Student: The target is a Sel1 repeat family protein from Idiomarinaceae: MTETQQPKKMDVSRWQEALLTQLEQLEQQVEKWRAAPTKTVRGPNFWHKVAVHYYLQAAEKLKQQQMFEAAKYFRRAAMLGHPKAMSYLGQMFLQGEHLPHSPFHAYCWLTLAKLAGEQSAASALDKLTPQLTAHEINAASRLAADRFELIADASFQML

The starting binder is: SILFKGLNEKQLSIMLPVIQKAQELARKISDSKEYLKEVDKLVSEYMKKYKDPDLSEAFDRLFLFITAVIAENEN

Folding the sequences together gives this model.
Amino acid sequence: MTETQQPKKMDVSRWQEALLTQLEQLEQQVEKWRAAPTKTVRGPNFWHKVAVHYYLQAAEKLKQQQMFEAAKYFRRAAMLGHPKAMSYLGQMFLQGEHLPHSPFHAYCWLTLAKLAGEQSAASALDKLTPQLTAHEINAASRLAADRFELIADASFQML
Amino acid sequence: SILFKGLNEKQLSIMLPVIQKAQELARKISDSKEYLKEVDKLVSEYMKKYKDPDLSEAFDRLFLFITAVIAENEN
């Protein structure tokens, strides 16, 4: 790639020169992104398979009592939209043995599990809701909405 | 960036060296499966060290971001 020649300060004013330099840098960054090329845009079926893969790894680690790895793999599956993984992760935050005890994070993941159709999450939420203040519920609901947007739009894959 | 949403300055200072180490690994390891294995090890080490649920989520978002970039750029 040929670097654009540095403009010499004869033809333009100082603010124009600074602006053109900034726009040139931005243009080069956009060109880099456009030239990112091959778009094997993976469809929802691919990411569903990845989610299932992490869920199965989590279940196996759970059977082996490897609780750190189980939580890690449940979290990855949950971030890819796996409803049972969301429910397991929420329950782990309630237990507080291998994840810090956090009704707040539990509420977040269980809300997502319920939205994804995991029926056991509704019962868990009913028991959990009285343990949180209205402010905490509002904050956890906003966090859950942010996560839902990432999962539903697959925007997680693009920064 | 979504990866860093909600992290405070201290948490961001912890994320930075992990990103830098993931870049160093990417320069040294050409096989994508082996690279992902080493990054998984890296993020797991940091998760165990800090035991912070918001950092652990950020580390797994970073790992999944890296996974997605690789998957979208392999034919």

Tutor: Every structure and every change in binding here comes from prediction, not measurement.

Student: The first trial mutates the binder with p.Leu16Phe in helix 1 and p.Thr67Val in helix 3. What happens?

Tutor: The pair is predicted to boost binding and becomes the running best. Binder Leu16 has no consistent partner, whereas the larger Phe16 lies against target Glu27, Val30 and Glu31. Position 67 makes no lasting contact either way, and binder Glu74 gains one with target Trp15. The ring covering nonpolar surface is a plausible cause, but the mutations arrive together, so neither can take the credit.

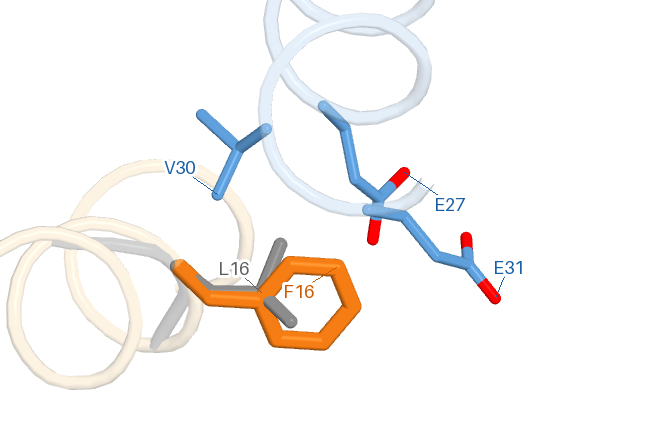
The p.Leu16Phe site with the old binder laid onto the new pose: old side chain gray, new one orange, and target Glu27, Val30 and Glu31 blue. Throughout, dashed lines are the polar contacts of just the one model drawn; some don't hold up in repeat predictions, and the text doesn't count them.

Student: What does p.Phe63Pro do in helix 3?

Tutor: It is predicted to be severely damaging. Binder Phe63 rests against target Arg76, while the proline variant cannot be placed reliably on the target. Proline removes the ring and lacks the backbone hydrogen that a helix uses for bonding, so it may disturb both contact and fold.

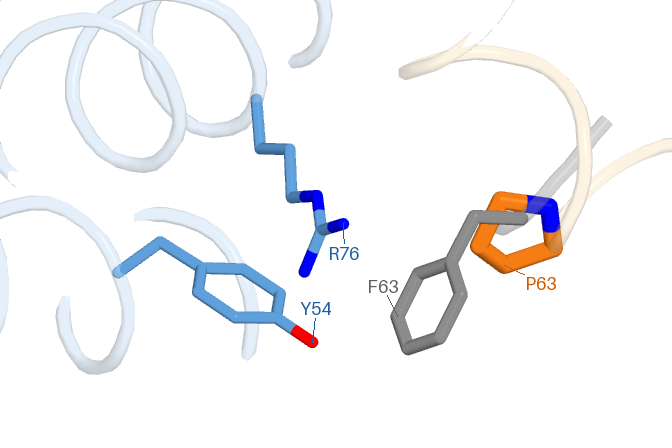
The p.Phe63Pro variant laid onto the earlier pose, near target Tyr54 and Arg76.

Student: And p.Gln23Lys with p.Ala26Met, both in helix 1?

Tutor: These are predicted to be tolerated, with no real gain, so they are not kept. Binder Lys23 retains glutamine's packing against target Leu20 and Leu23 and adds salt bridges to Glu24 and Glu27. Binder Met26 spreads from target Leu20 onto Gln16 and Leu19, but the backbone hydrogen bond to Gln16 goes, and binder Arg27 leaves target Leu20. Gains and losses may cancel.

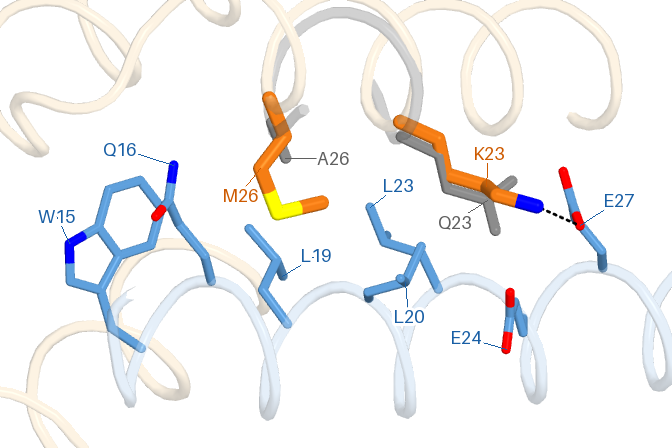
The p.Gln23Lys and p.Ala26Met sites beside target Gln16, Leu19, Leu20, Leu23, Glu24 and Glu27.

Student: How does p.Phe63Tyr fare?

Tutor: It is predicted to diminish binding and is dropped. Tyrosine still lies on target Arg76, but elsewhere binder Leu12, Ile19 and Glu74 lose target Trp33, Glu27 and Trp15, respectively. The added hydroxyl may alter how this binder sits, though the local contact doesn't explain the loss.

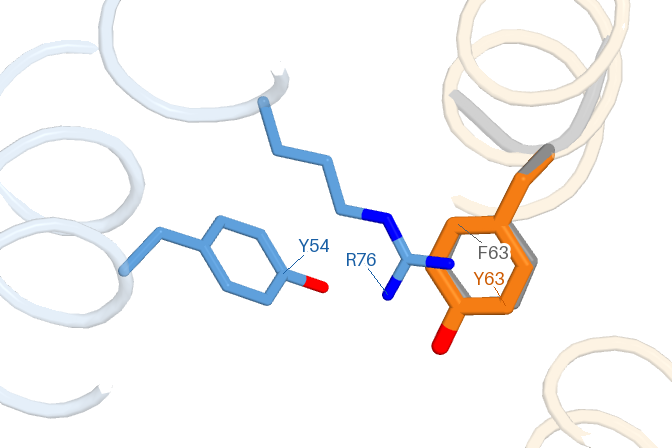
The p.Phe63Tyr site with target Tyr54 and Arg76, the old binder laid onto the new pose.

Student: What about p.Tyr35Pro in helix 2, together with p.Phe63Lys?

Tutor: Predicted binding is greatly diminished, and no dependable bound arrangement emerges. In the running best, binder Tyr35 covers target Trp15 and Leu19, and binder Phe63 meets target Arg76. Proline could distort helix 2, and lysine would bring a positive charge toward that arginine. Either could be responsible.

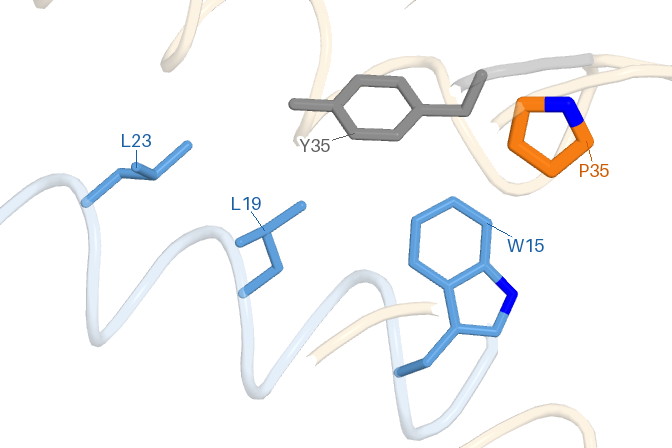
The p.Tyr35Pro site near target Trp15, Leu19 and Leu23, the variant laid onto the earlier pose.

Student: Next is p.Leu64Phe, in helix 3.

Tutor: That is predicted to be very damaging. Binder Leu64 nestles against target Arg76, Met79 and Leu80, and phenylalanine keeps these while reaching Phe156. Meanwhile binder Arg61 loses target Met79, and binder Met47 gains target Arg75. The rigid ring may fit poorly where leucine fits well, so touching more residues need not help.

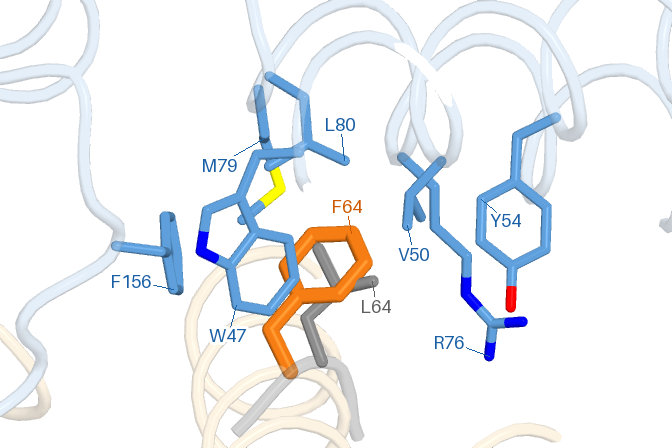
The p.Leu64Phe site among target Arg76, Met79, Leu80 and Phe156.

Student: What comes of p.Lys5Arg in the opening loop and p.Asp54Phe in helix 3?

Tutor: The combination is predicted to be neutral, and the running best stands. Binder Arg5 preserves lysine's salt bridge to target Asp146, as its positive charge would suggest. Binder position 54 trades a hydrogen bond to target His105 for packing against His105 and Leu143, perhaps an even exchange. Binder Arg61 also no longer sits near the like-charged target Arg147.

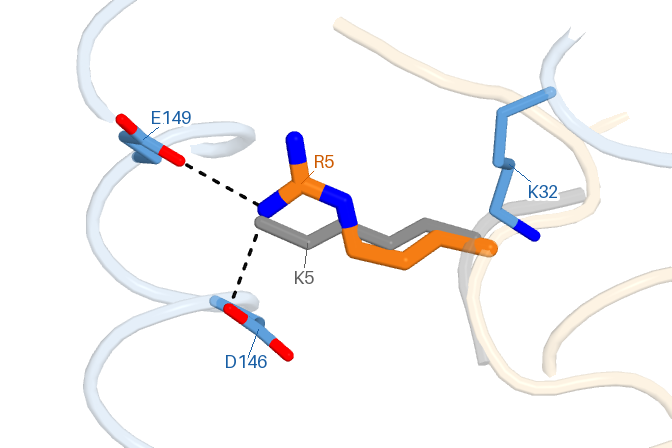
The p.Lys5Arg site with target Lys32, Asp146 and Glu149.

Student: And p.Leu3Met in that loop, with p.Val67Met?

Tutor: Together they are predicted to diminish binding sharply. Binder Leu3 sits against target Leu26, while Met3 only grazes Leu26 and Met158. Binder Met67 reaches target Trp47 and Tyr54, where valine has no regular partner. Looser loop packing or crowding by the longer side chain at 67 could explain it.

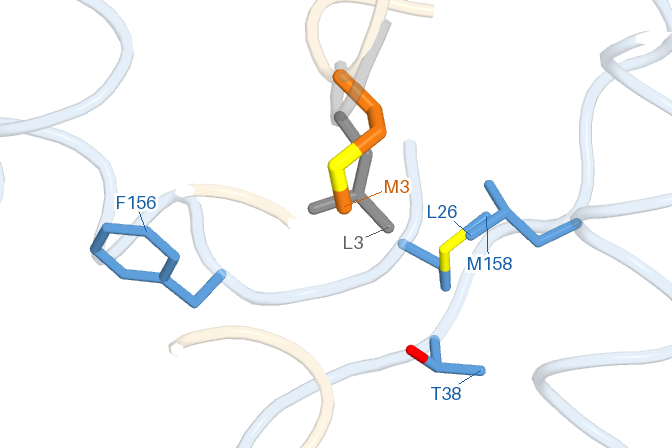
The p.Leu3Met site near target Leu26, Phe156 and Met158.

Student: What is the effect of p.Glu57Phe in helix 3?

Tutor: It is predicted to be tolerated, but is not carried forward. Binder Glu57 touches target Met79 and forms a salt bridge with Arg147. The ring instead packs against target Met79, Trp109, Arg147 and Leu150, while binder Asp54 takes over the bridge. That may offset the missing charge and the contacts lost with target Val30 and Trp33.

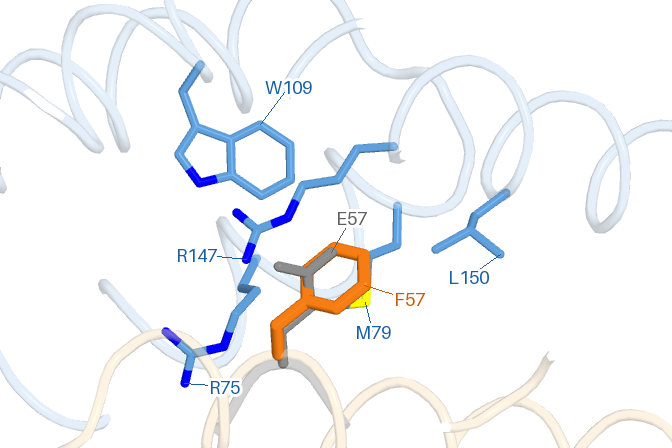
The p.Glu57Phe site among target Met79, Trp109, Arg147 and Leu150.

Student: How about p.Tyr35Arg with p.Leu64Lys?

Tutor: This pair is predicted to be highly damaging, leaving the binder without a trustworthy position. Binder Tyr35 normally lies on target Trp15 and Leu19, and binder Leu64 on target Arg76, Met79 and Leu80. Both mutations bring charge to largely nonpolar surfaces, where shedding water is probably costly, but their effects can't be separated.

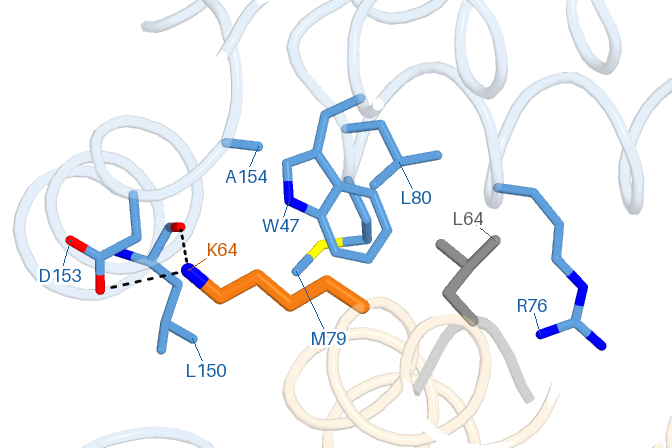
The p.Leu64Lys site with target Trp47, Arg76, Met79 and Leu80.

Student: What happens with p.Phe16Leu and p.Val67Lys?

Tutor: Binding is predicted to diminish steeply, so Phe16 and Val67 stay. Binder Leu16 here keeps target Glu27 and Val30 but loses Glu31. Binder Lys67, unlike valine, brushes target Val50 and Tyr54, and neither offers an opposite charge. The smaller side chain at 16 and the unpaired charge at 67 are both suspects.

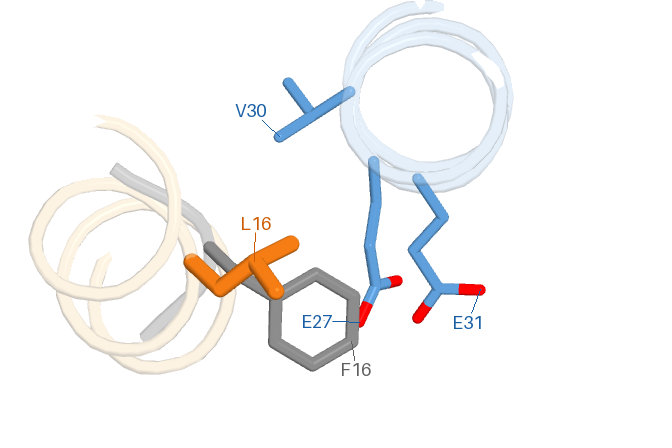
The p.Phe16Leu site beside target Glu27, Val30 and Glu31.

Student: Then p.Phe63Ile comes with p.Ala71Leu, in the loop after helix 3.

Tutor: They are predicted to be strongly damaging. Binder position 63 still meets target Arg76, and 71 still meets target Phe46. However, contacts with target Trp15, Leu20 and Leu23 disappear elsewhere, and binder Asp40 approaches the similarly negative target Glu69. The new shapes may unsettle the wider fit, though neither mutation is tested alone.

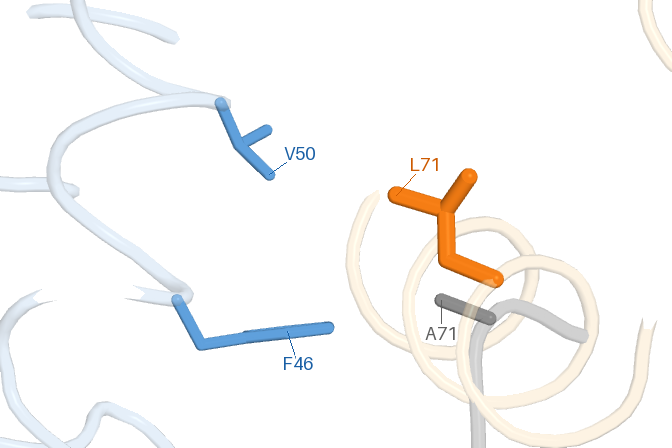
The p.Ala71Leu site with target Phe46 and Val50.

Student: What about p.Gln20Asn in helix 1 and p.Val43Ile in helix 2?

Tutor: This pair is predicted to be advantageous, and both join the running best. Binder Gln20 hydrogen-bonds to target Glu27, which the shorter asparagine hardly reaches. Binder position 43 only skims target Arg76 before and after. Binder Glu72 gains a hydrogen bond to the backbone of target Arg42, while some packing on target Leu23, Leu26 and Trp33 is lost. These contacts don't readily explain the improvement.

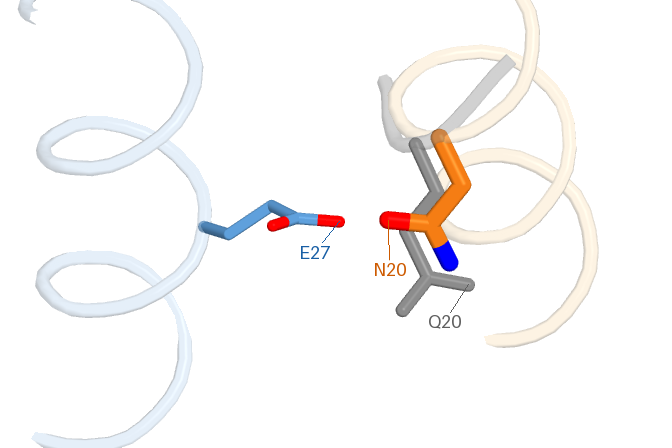
The p.Gln20Asn site next to target Glu27.

Student: How do p.Ile2Val in the opening loop and p.Leu12Phe in helix 1 compare with that?

Tutor: Predicted binding is essentially unchanged, so neither is kept. Binder Val2 rests on target Leu150 just as isoleucine does. Binder Phe12 settles against target Val30 and Trp33, where leucine only grazes Val30, yet the pair shows no net benefit.

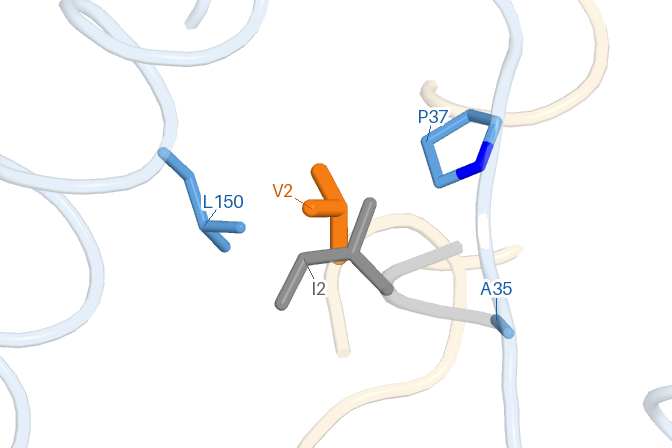
The p.Ile2Val site with target Ala35, Pro37 and Leu150.

Student: And p.Ala26Val by itself?

Tutor: It is predicted to be tolerated, without displacing the running best. Binder Val26 keeps alanine's backbone hydrogen bond to target Gln16 and its contact with Leu20, and adds packing on Gln16 and Leu19. As with methionine earlier, there seems to be room for bulk here but little reward.

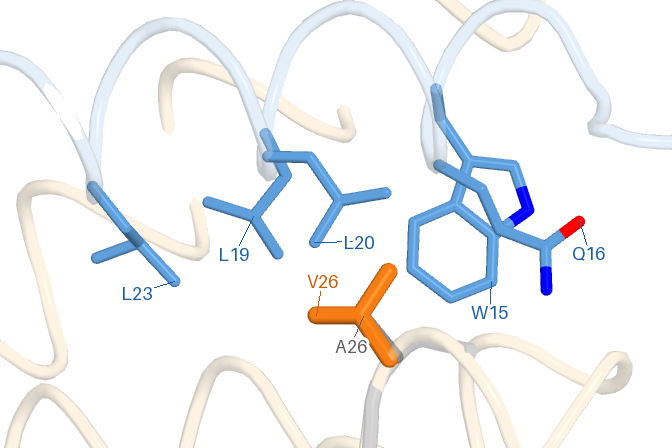
The p.Ala26Val site beside target Gln16, Leu19 and Leu20.

Student: What does p.Ser30Val do, in the loop between helices 1 and 2?

Tutor: The prediction is neutral, and serine stays. Binder Ser30 lightly touches target Trp15 and Gln16, while the valine variant makes a backbone hydrogen bond to Trp15. Binder Ser1 and Ile2 pick up target Gln29 and Leu159, but binder Glu72 loses its bond to target Arg42, so the changes may balance.

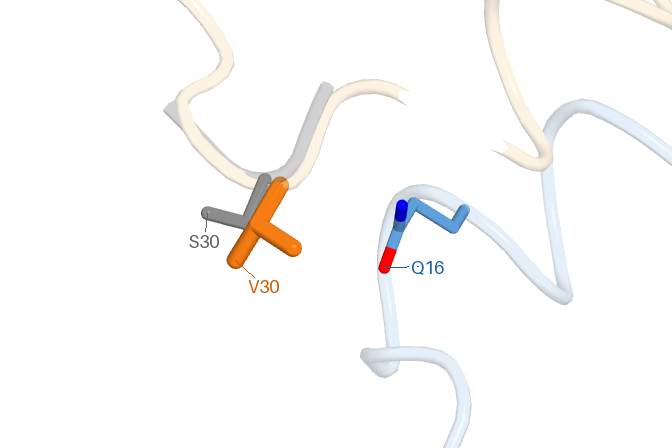
The p.Ser30Val site near target Gln16.

Student: What follows from p.Pro53Asp and p.Glu57Arg in helix 3?

Tutor: They are predicted to be severely damaging, with no credible placement on the target. Binder Pro53 ordinarily fits against target Phe93, Pro100 and His105, a patch that probably suits aspartate poorly. Binder Glu57 pairs with target Arg147, so arginine could turn attraction into repulsion. Since phenylalanine is tolerated at 57, merely losing the acid seems an insufficient explanation.

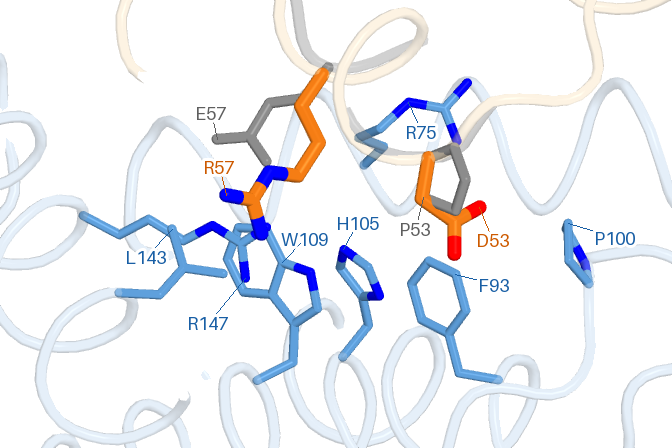
The p.Pro53Asp and p.Glu57Arg variant laid onto the earlier pose, with target Phe93, Pro100, His105 and Arg147.

Student: What if p.Asp54Glu accompanies p.Phe63Tyr?

Tutor: That combination is predicted to be tolerated, though it is not adopted. Binder Glu54 gives up aspartate's hydrogen bond to target His105 for a glancing touch, and binder Tyr63 stays on target Arg76. Tyrosine alone diminishes predicted binding in the earlier design, so its effect may depend on Glu54 or on the mutations kept since. The contacts don't settle which.

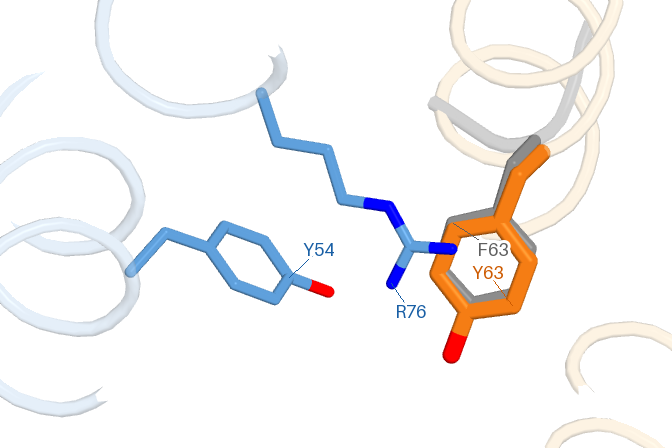
The p.Phe63Tyr site beside target Tyr54 and Arg76.

Student: And p.Ala71Pro?

Tutor: It is predicted to boost binding and becomes the running best. Binder Ala71 touches target Phe46 and makes a backbone hydrogen bond to Arg42, whereas Pro71 lies against target Trp33, Arg34 and Ala35 in a shifted pose. Binder Ile2, Leu3 and Phe4 gain target Ser155, Phe156 and Leu19, respectively. Binder Leu3 and Phe4 leave target Leu26, and binder Phe16 leaves target Glu27. Proline may stiffen this loop in a useful shape, but the benefit could come from anywhere in the rearrangement.

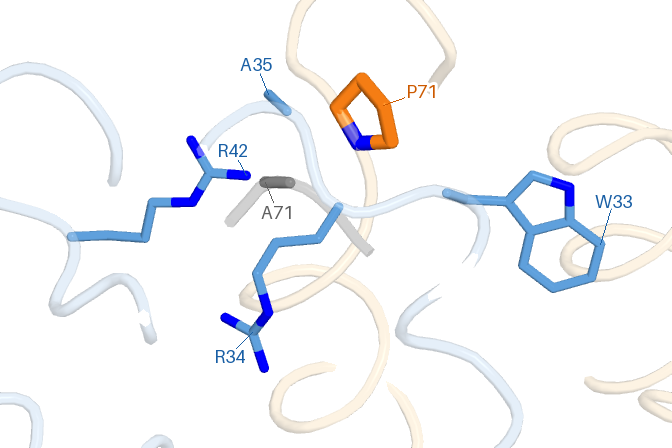
The p.Ala71Pro site with target Trp33, Arg34, Ala35 and Arg42, the old binder laid onto the new pose.

Student: Which design is best overall?

Tutor: The one carrying p.Leu16Phe, p.Gln20Asn, p.Val43Ile, p.Thr67Val and p.Ala71Pro. It is predicted to bind far better than the start, with a confidently modelled interface.

Its sequence is: SILFKGLNEKQLSIMFPVINKAQELARKISDSKEYLKEVDKLISEYMKKYKDPDLSEAFDRLFLFIVAVIPENEN

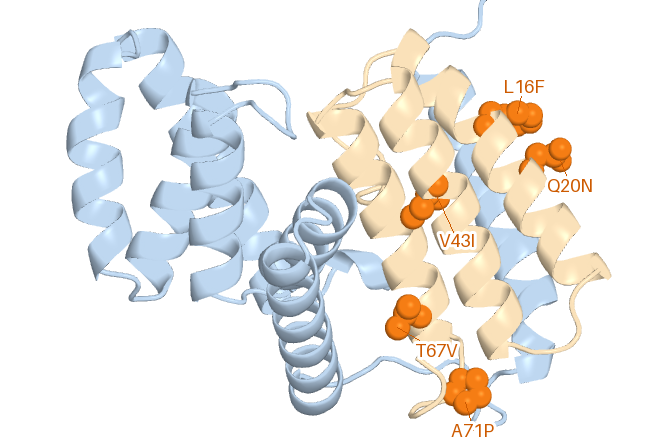
The whole final complex, with the target pale blue, the binder pale orange and the side chains that differ from the start as orange spheres.

Student: So what does this target want from a binder?

Tutor: The predictions favor close nonpolar packing flanked by complementary charges. On binder helix 3, that means Pro53 against target Phe93, Pro100 and His105, Phe63 against target Arg76, and Leu64 against target Leu80 and Phe156. Binder Asp40 and Asp60 serve the target's basic patch of Lys72, Arg75 and Arg76, though neither acid is tested by mutation. Binder position 5 suits a positive side chain facing target Asp146, and position 57 accepts glutamate or phenylalanine beside target Arg147.

They also favor proline at binder position 71, next to target Trp33. In that pose, binder Phe16 covers target Trp15, Ala18 and Leu19, and the compact binder Val67 meets target Phe46 and Trp47, although their benefit is seen only jointly.

The predictions argue against proline at binder position 63 and phenylalanine at 64. With less certainty, because the mutations come in pairs, they also disfavor proline at 35, aspartate at 53, long side chains at 67, and positive charge at 35, 57, 63 or 64. Throughout, they appear to favor a side chain's fit in shape and charge over simply adding contacts.